# Fitting a nanobody to a leucine-rich helical surface

A surface built from leucine and proline side chains offers a binder few hydrogen-bonding partners. Recognition there is a problem of matching nonpolar shapes while accommodating the polar groups around them. Such a site, bordered by lysine and arginine, lay on this target, a DUF3291 domain-containing protein from a Bryobacteraceae bacterium. All structures and effects on binding were computed from modelled interfaces, not measured.

Target sequence: MFVSITRLRLRSLLFLPAFLLLNQRCLKQLRSSPGFVRGGELLDKGLTFWTVTLWTSEREMKSFRGADAHSEAMKLLPEWCNEAAIAHWQQDESDLPTWPEAHRKLNETGRLSRVNRPGQNHTARRFREPSSASWRASSFTAS

Starting nanobody: QVQLQESGGGLVQPGGSLRLSCAASGTIFSNNPMGWYRQAPGKERELVASITGNSRTAYAESVEGRFTISRDNVKNTLYLQMNSLKPEDTAMYYCRDLLTQSWGQGTQVTVSS

In silico complex, binder last:
């Protein structure tokens, strides 16, 4: 199983409503994407948004990333975010990682994504721990 | 702690109009971004309209041009004006504080002849 983690922080409340509508479109795209198994999202404190997705292959995840609503998101997020990072790995398990595990992977092997106005934590590769009250805030499966 | 209370739902004929209200109570958040969601039977809850503290709005494509979100920061009240209602707008409608992630209990809108 191929796992993809994304952690984003919006630089302003101004972008939150538009971000949520775009994310809703991306979730609709995701649910019908070949190779998607299941995923989870966490809207964390501090305008921070975590996404985890589980795939049968990396190739299928990359096809999703480059298409439709998600392609539009990749053009907008560098302006909306002051923190952006990703991590990918292979695992034998078909269950989603926990948010603490996702955070650990991000620290160990995470890569910074380009943002137009990086915050101090982004530049320093610092990632705040996810809220413990939101261990499994939301999960969803392929349609 | 923020509490959200929706009202104004009901039964309306196709082409009709309704205005939903959401009263916010508790300490502060007159500047928080707010949203209206809806959930039709057997479907997932979806965001239909959102508004920032400085009244910048965004809409789902399915309702744009027909629905108008607004807020009154003096009364701490969120509104959804729904015009040209269609049977597919039938759903439970929920108010949400997008920063605190608090939900209201919902108000039913039914569009039926």

Numbering runs sequentially along each chain, without an antibody scheme. In the starting model, the binder's three loops (CDR1, CDR2 and CDR3) lay mainly against a target helix. In the binder's framework, Glu44 and Glu46 formed salt bridges with target Arg31 and Lys28, while Leu47 rested on target Leu20 and Leu21 and hydrogen-bonded through its backbone to target Gln24.

Every substitution was made in the binder, on the best design so far, initially the starting nanobody.

## Leucine in place of Asn54, methionine in place of Leu98

Asn54 in CDR2 grazed target Leu14, and Leu98 in CDR3 packed against target Leu20. After these substitutions, the binder showed a large predicted loss in affinity. No reliable pose emerged, although both new side chains were nonpolar, and the variant was dropped.

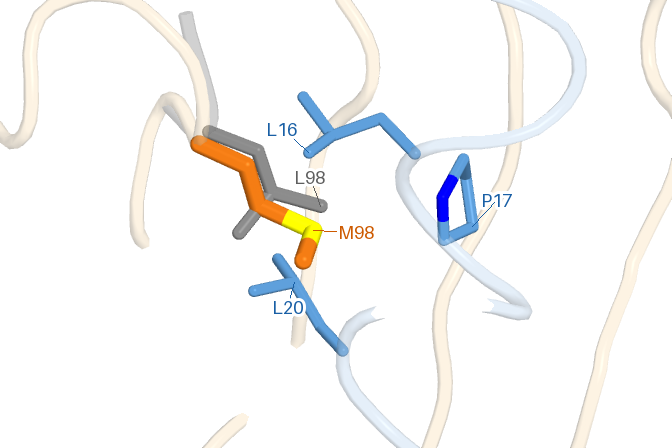
Methionine in place of Leu98, overlaid on the earlier pose near target Leu16, Pro17 and Leu20, with the old side chain gray, the new one orange and target residues blue. The close-ups each come from a single predicted structure, whose polar contacts are dashed; the text follows the consensus of the predictions, so the two can differ.

## Asparagine in place of Pro33, glycine in place of Asn54

Pro33 in CDR1 rested on target Leu13 and Leu16, while Asn54 skimmed Leu14. Modelled with the target, this variant was seemingly a far weaker binder. Its position was uncertain; a polar amide may have suited the leucines poorly, or both substitutions may have loosened the loops.

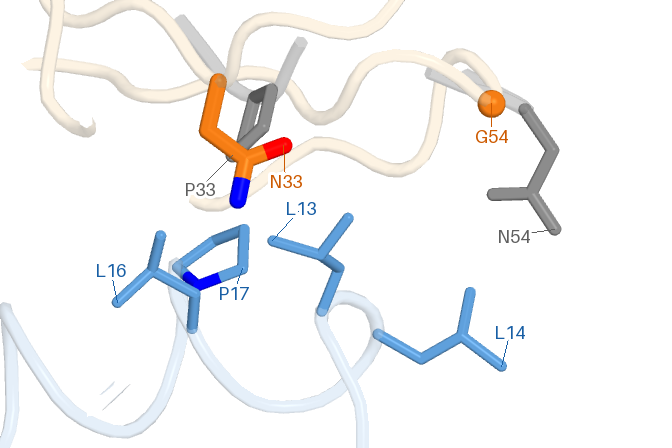
Asparagine in place of Pro33 and glycine in place of Asn54, with target Leu13, Leu14 and Leu16.

## Aspartate in place of Pro33, leucine in place of Ile51, phenylalanine in place of Arg56, arginine in place of Tyr59

Beyond Pro33's leucine contacts, the three CDR2 residues lightly touched target Pro17, Leu14 and Leu21, respectively. Predicted affinity declined from that of the best design so far. With no dependable pose, the cost of placing charge beside leucines was only one possible explanation.

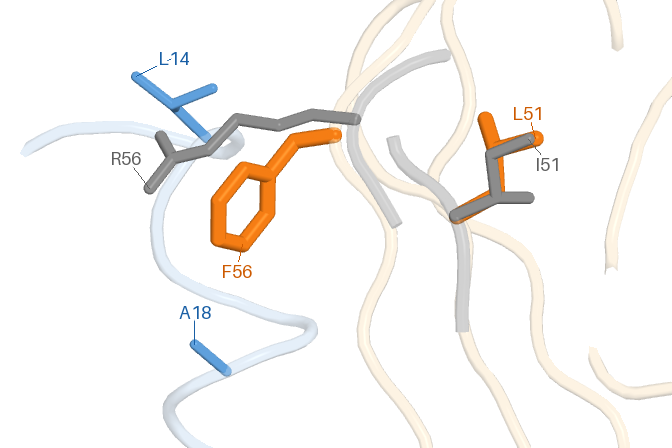
Phenylalanine in place of Arg56 and leucine in place of Ile51, overlaid on the earlier pose near target Leu14 and Ala18.

## Leucine in place of Pro33 and of Tyr59

Pro33 sat against target Leu13 and Leu16, and Tyr59 brushed Leu21. The essential prediction was that this pair greatly weakened the interaction. The complex could not be placed with confidence, suggesting that nonpolar character alone was insufficient at these positions.

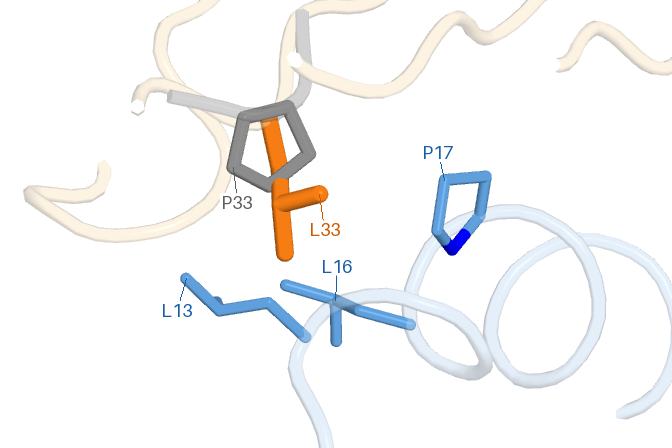
Leucine in place of Pro33, overlaid on the earlier pose near target Leu13, Leu16 and Pro17.

## Phenylalanine in place of Pro33, leucine in place of Ala58

Pro33 met the same two target leucines, while Ala58 in CDR2 just reached target Leu21. Put simply, the variant was expected to stick less tightly. Its pose was unresolved; both replacements were larger and may have crowded the helix.

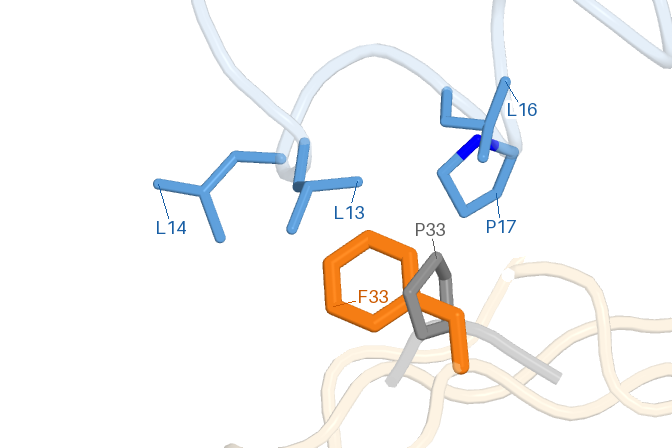
Phenylalanine in place of Pro33, with target Leu13, Leu16 and Pro17.

## Isoleucine in place of Ser50, valine in place of Leu99

Ser50 in CDR2 lay against target Pro17, and Leu99 in CDR3 grazed target Leu13. Against the best design so far, these substitutions were predicted to leave a poorer binder. No trustworthy arrangement emerged, perhaps because isoleucine needed more room than serine.

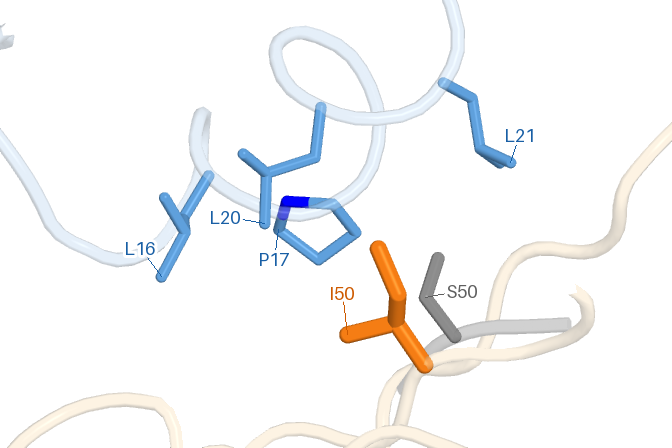
Isoleucine in place of Ser50, with target Pro17, Leu20 and Leu21.

## Aspartate in place of Asn32, leucine in place of Thr52 and of Arg56, glycine in place of Gln101

Asn32 in CDR1 had no steady partner. Thr52 in CDR2 packed against target Leu14 and Pro17, and Arg56 skimmed Leu14. Gln101 in CDR3 touched target Leu43, on a strand, and hydrogen-bonded to its backbone. After these substitutions, computed affinity fell. The pose was uncertain, though glycine could not have supplied Gln101's side-chain contacts.

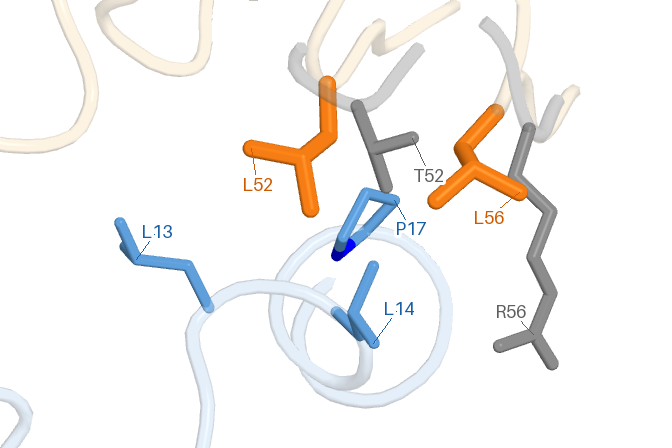
Leucine in place of Thr52 and Arg56, with target Leu13, Leu14 and Pro17.

## Aspartate in place of Ser50, leucine in place of Thr52, histidine in place of Leu98, glycine in place of Gln101

All four original residues made contact, spanning target Leu14, Pro17, Leu20 and Leu43. In the modelled complex, the variant appeared a far weaker binder. It found no settled position, possibly because aspartate and histidine brought charge or polarity to a nonpolar face.

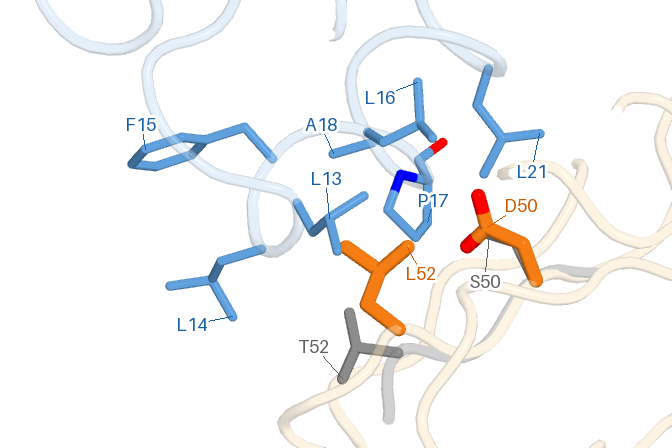
Leucine in place of Thr52 and aspartate in place of Ser50, overlaid on the earlier pose near target Leu14, Pro17 and Leu21.

## Serine in place of Ile51, phenylalanine in place of Leu98

Ile51 brushed target Pro17, and Leu98 rested on target Leu20. Predicted affinity improved over the best design so far, and both substitutions were carried forward.

Phe98 kept the Leu20 contact, reached target Trp135 and formed a backbone hydrogen bond with it. Ser51 remained marginal. Binder Ser50 gained a hydrogen bond to the backbone of target Pro17, and binder Ala58 settled against Pro17 and Leu21, while Gln101 lost its hydrogen bond to target Leu43. The broad aromatic ring plausibly bridged two nonpolar patches, although serine's contribution was not separated.

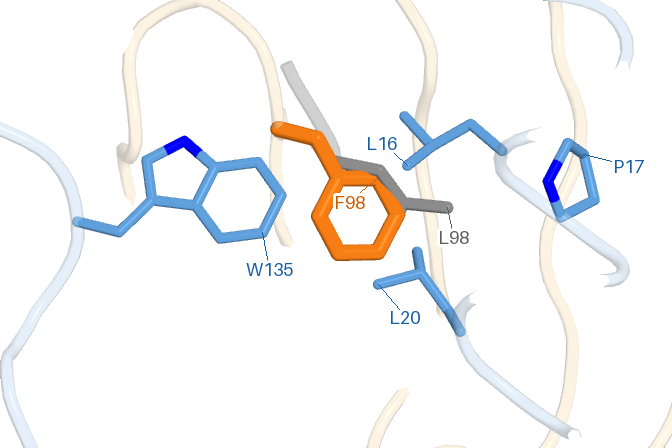
Phenylalanine in place of Leu98, with target Leu20 and Trp135.

## Lysine in place of Ser50, threonine in place of Tyr59

Ser50 now packed against and hydrogen-bonded to target Pro17, while Tyr59 grazed Leu21. The main prediction was a greatly weakened interaction. No credible pose remained; a long, charged lysine probably fitted poorly where a small hydroxyl had approached the helix.

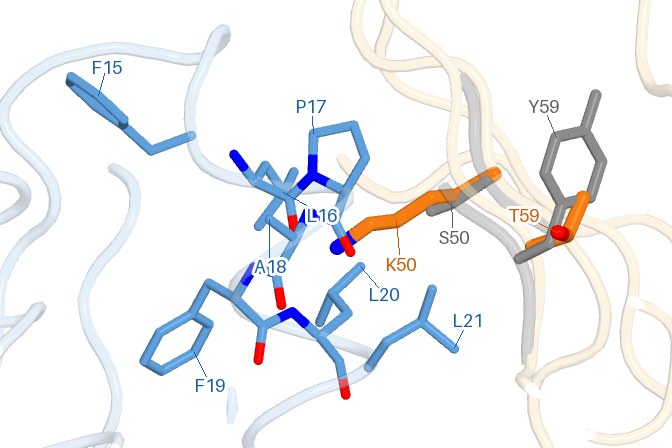
Lysine in place of Ser50 and threonine in place of Tyr59, overlaid on the earlier pose near target Pro17 and Leu21.

## Arginine in place of Pro33, leucine in place of Phe98

Pro33 lay against target Leu16, and Phe98 spanned Leu20 and Trp135. In plain terms, the variant was predicted to hold on far less tightly. Its placement was unreliable, and either the charge beside Leu16 or the missing ring could have contributed.

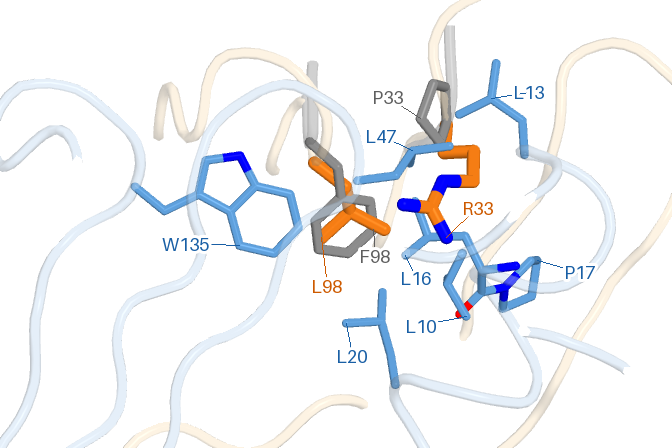
Arginine in place of Pro33 and leucine in place of Phe98, overlaid on the earlier pose near target Leu16, Leu20 and Trp135.

## Glycine in place of Pro33, lysine in place of Ala58

Pro33 covered target Leu16, while Ala58 sat against Pro17 and Leu21. Compared with the best design so far, the pair was predicted to leave a much poorer binder. No pose was well defined. Glycine removed packing surface, and lysine may have overfilled alanine's nonpolar niche.

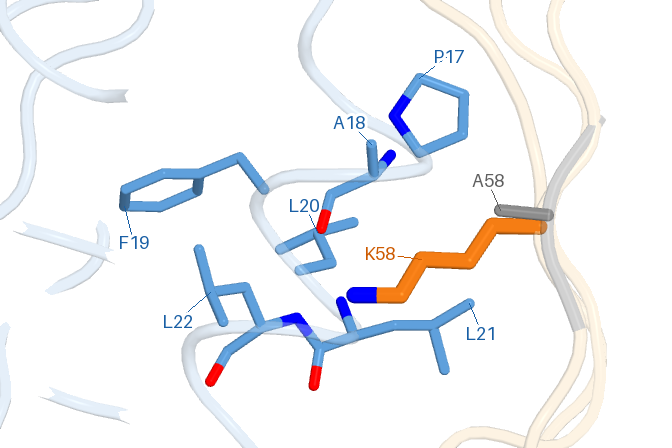
Lysine in place of Ala58, overlaid on the earlier pose near target Pro17, Ala18 and Leu21.

## Proline in place of Tyr59, tyrosine in place of Phe98

Tyr59 skimmed target Leu21, and Phe98 engaged Leu20 and Trp135. After these substitutions, the binder showed a steep predicted drop in affinity. Without a dependable pose, backbone distortion by proline could not be distinguished from an unwelcome tyrosine hydroxyl.

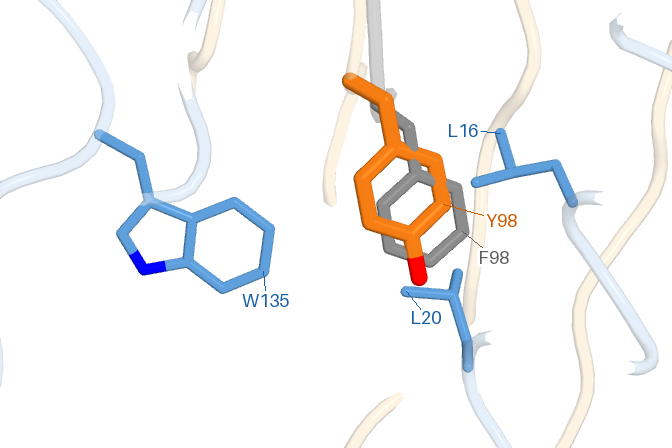
Tyrosine in place of Phe98, with target Leu16, Leu20 and Trp135.

## Lysine in place of Tyr59, leucine in place of Phe98

Tyr59 lay at the edge of target Leu21, while Phe98 linked Leu20 with Trp135. Modelled in complex, the variant seemed a weaker binder. Lys59 still grazed Leu21 and Leu98 still met Leu20, but the packing and hydrogen bond with Trp135 disappeared. This supported a role for the ring, although lysine could have shared the cost.

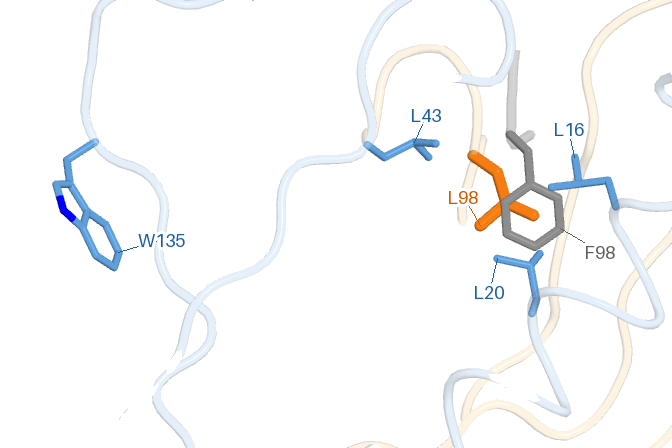
Leucine in place of Phe98, with target Leu20, Leu43 and Trp135.

## Leucine in place of Thr52, histidine in place of Thr57, proline in place of Ala58, threonine in place of Phe98

Thr52 and Ala58 packed against target Pro17, which Thr57 in CDR2 only brushed. Ala58 also met target Leu21, and Phe98 met Leu20 and Trp135. Computed affinity declined sharply from that of the best design so far. The pose was indeterminate; losing the ring and constraining CDR2 with proline were both plausible causes.

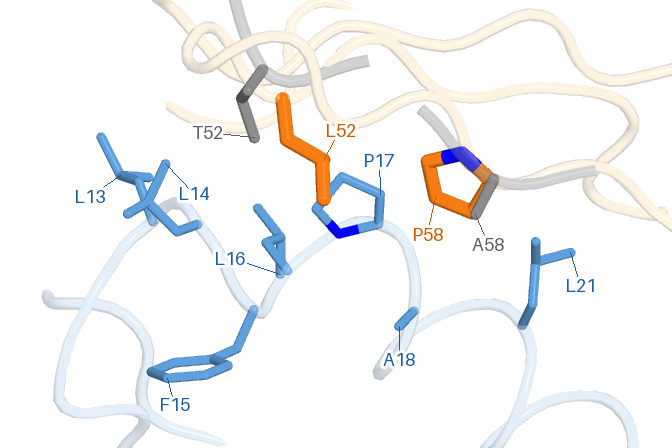
Proline in place of Ala58 and leucine in place of Thr52, overlaid on the earlier pose near target Leu14, Pro17 and Leu21.

## Aspartate in place of Leu99, glutamate in place of Thr100

Neither CDR3 residue had a steady target contact. The central prediction was that the pair strengthened the interaction, and both substitutions were kept.

Each new side chain merely grazed target Ser134, and binder Ala58 lost its packing against target Leu21, so the contacts did not explain the gain. Attraction between the acidic residues and nearby target Arg136 was a possibility.

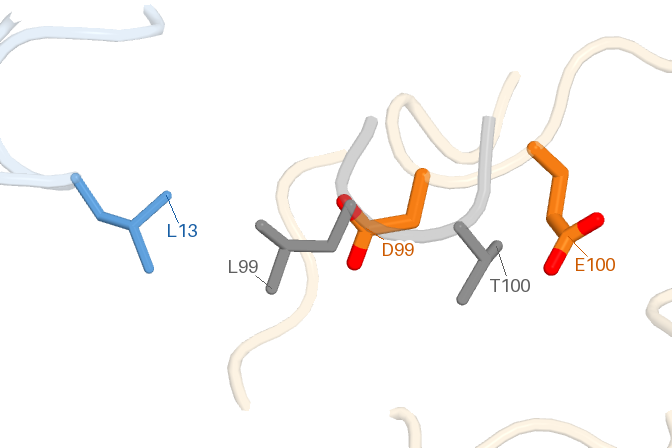
Aspartate in place of Leu99 and glutamate in place of Thr100, with target Leu13.

## Aspartate in place of Thr52, serine in place of Thr57

Thr52 now lightly touched target Leu13 and Pro17, and Thr57 skimmed Pro17. Put simply, the variant was expected to stick much less tightly. No firm pose emerged; a carboxylate may have been costly to strip of water beside these nonpolar residues.

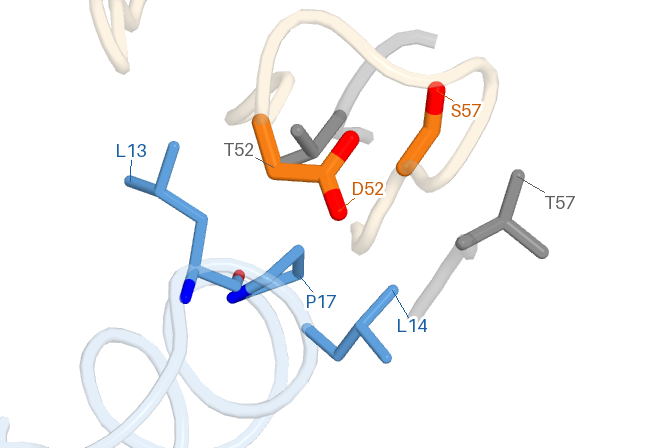
Aspartate in place of Thr52 and serine in place of Thr57, with target Leu13, Leu14 and Pro17.

## Valine in place of Pro33, isoleucine in place of Ser51, phenylalanine in place of Thr52, isoleucine in place of Gln101

Pro33 rested on target Leu16. Ser51 and Thr52 grazed target Pro17, with Thr52 also brushing Leu13. Gln101 by now lay against target Ser134, Trp135 and Arg136, hydrogen-bonding to the backbone of the first two. Against the best design so far, these substitutions were predicted to give a better binder, and all were retained.

Val33 preserved the Leu16 contact, and the restored Ile51 stayed marginal. Phe52 covered target Leu13, Leu14 and Pro17, while Ile101 packed against Trp135 without glutamine's hydrogen bonds. Binder Phe98 exchanged its Trp135 packing for target Leu16 and Leu43, and binder Ala58 regained target Leu21. Broader nonpolar coverage was the likely benefit, though no substitution could be credited alone.

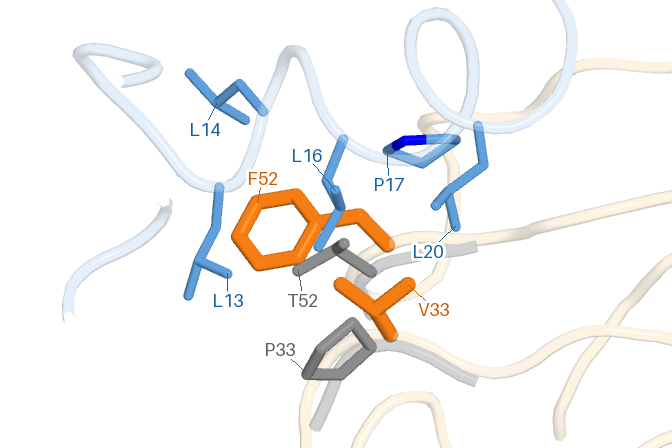
Phenylalanine in place of Thr52 and valine in place of Pro33, with target Leu13, Leu14, Leu16 and Pro17.

## The resulting design

This last variant was the best overall, with a confidently modelled interface and far stronger predicted binding than the start. It differed from the start by Val33, Phe52, Phe98, Asp99, Glu100 and Ile101.

Final sequence: QVQLQESGGGLVQPGGSLRLSCAASGTIFSNNVMGWYRQAPGKERELVASIFGNSRTAYAESVEGRFTISRDNVKNTLYLQMNSLKPEDTAMYYCRDFDEISWGQGTQVTVSS

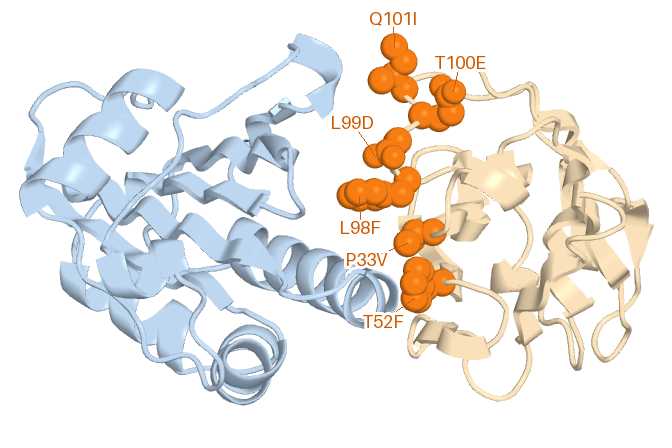
The final complex, with the target pale blue, the binder pale orange and side chains differing from the start as orange spheres.

## What the target favored

The predictions favored aromatic rings at two binder positions: Phe52 over target Leu13, Leu14 and Pro17, and Phe98 against target Leu16, Leu20, Leu43 and Phe49. Compact binder residues lay alongside them, with valine or proline at 33 on target Leu16, Ser50 on Pro17, and Ala58 on Pro17, Ala18 and Leu21. Binder Leu47 covered target Leu20 and Leu21 and bonded to Gln24, Arg56 rested on target Leu14, and Ile101 met target Trp135.

Acidic residues were favored at the rim, where binder Glu44, Glu46 and Asp99 formed salt bridges with target Arg31, Lys28 and Arg136, respectively.

The predictions disfavored variants with charge at binder positions 33, 50, 52 or 58, added bulk at 33, 50 or 58, leucine at 52, or any tested replacement of Tyr59 or Phe98. Because substitutions always came in groups, these were tendencies rather than isolated effects. Overall, the models favored closely fitted nonpolar side chains over the helix, with acidic groups facing the target's basic border.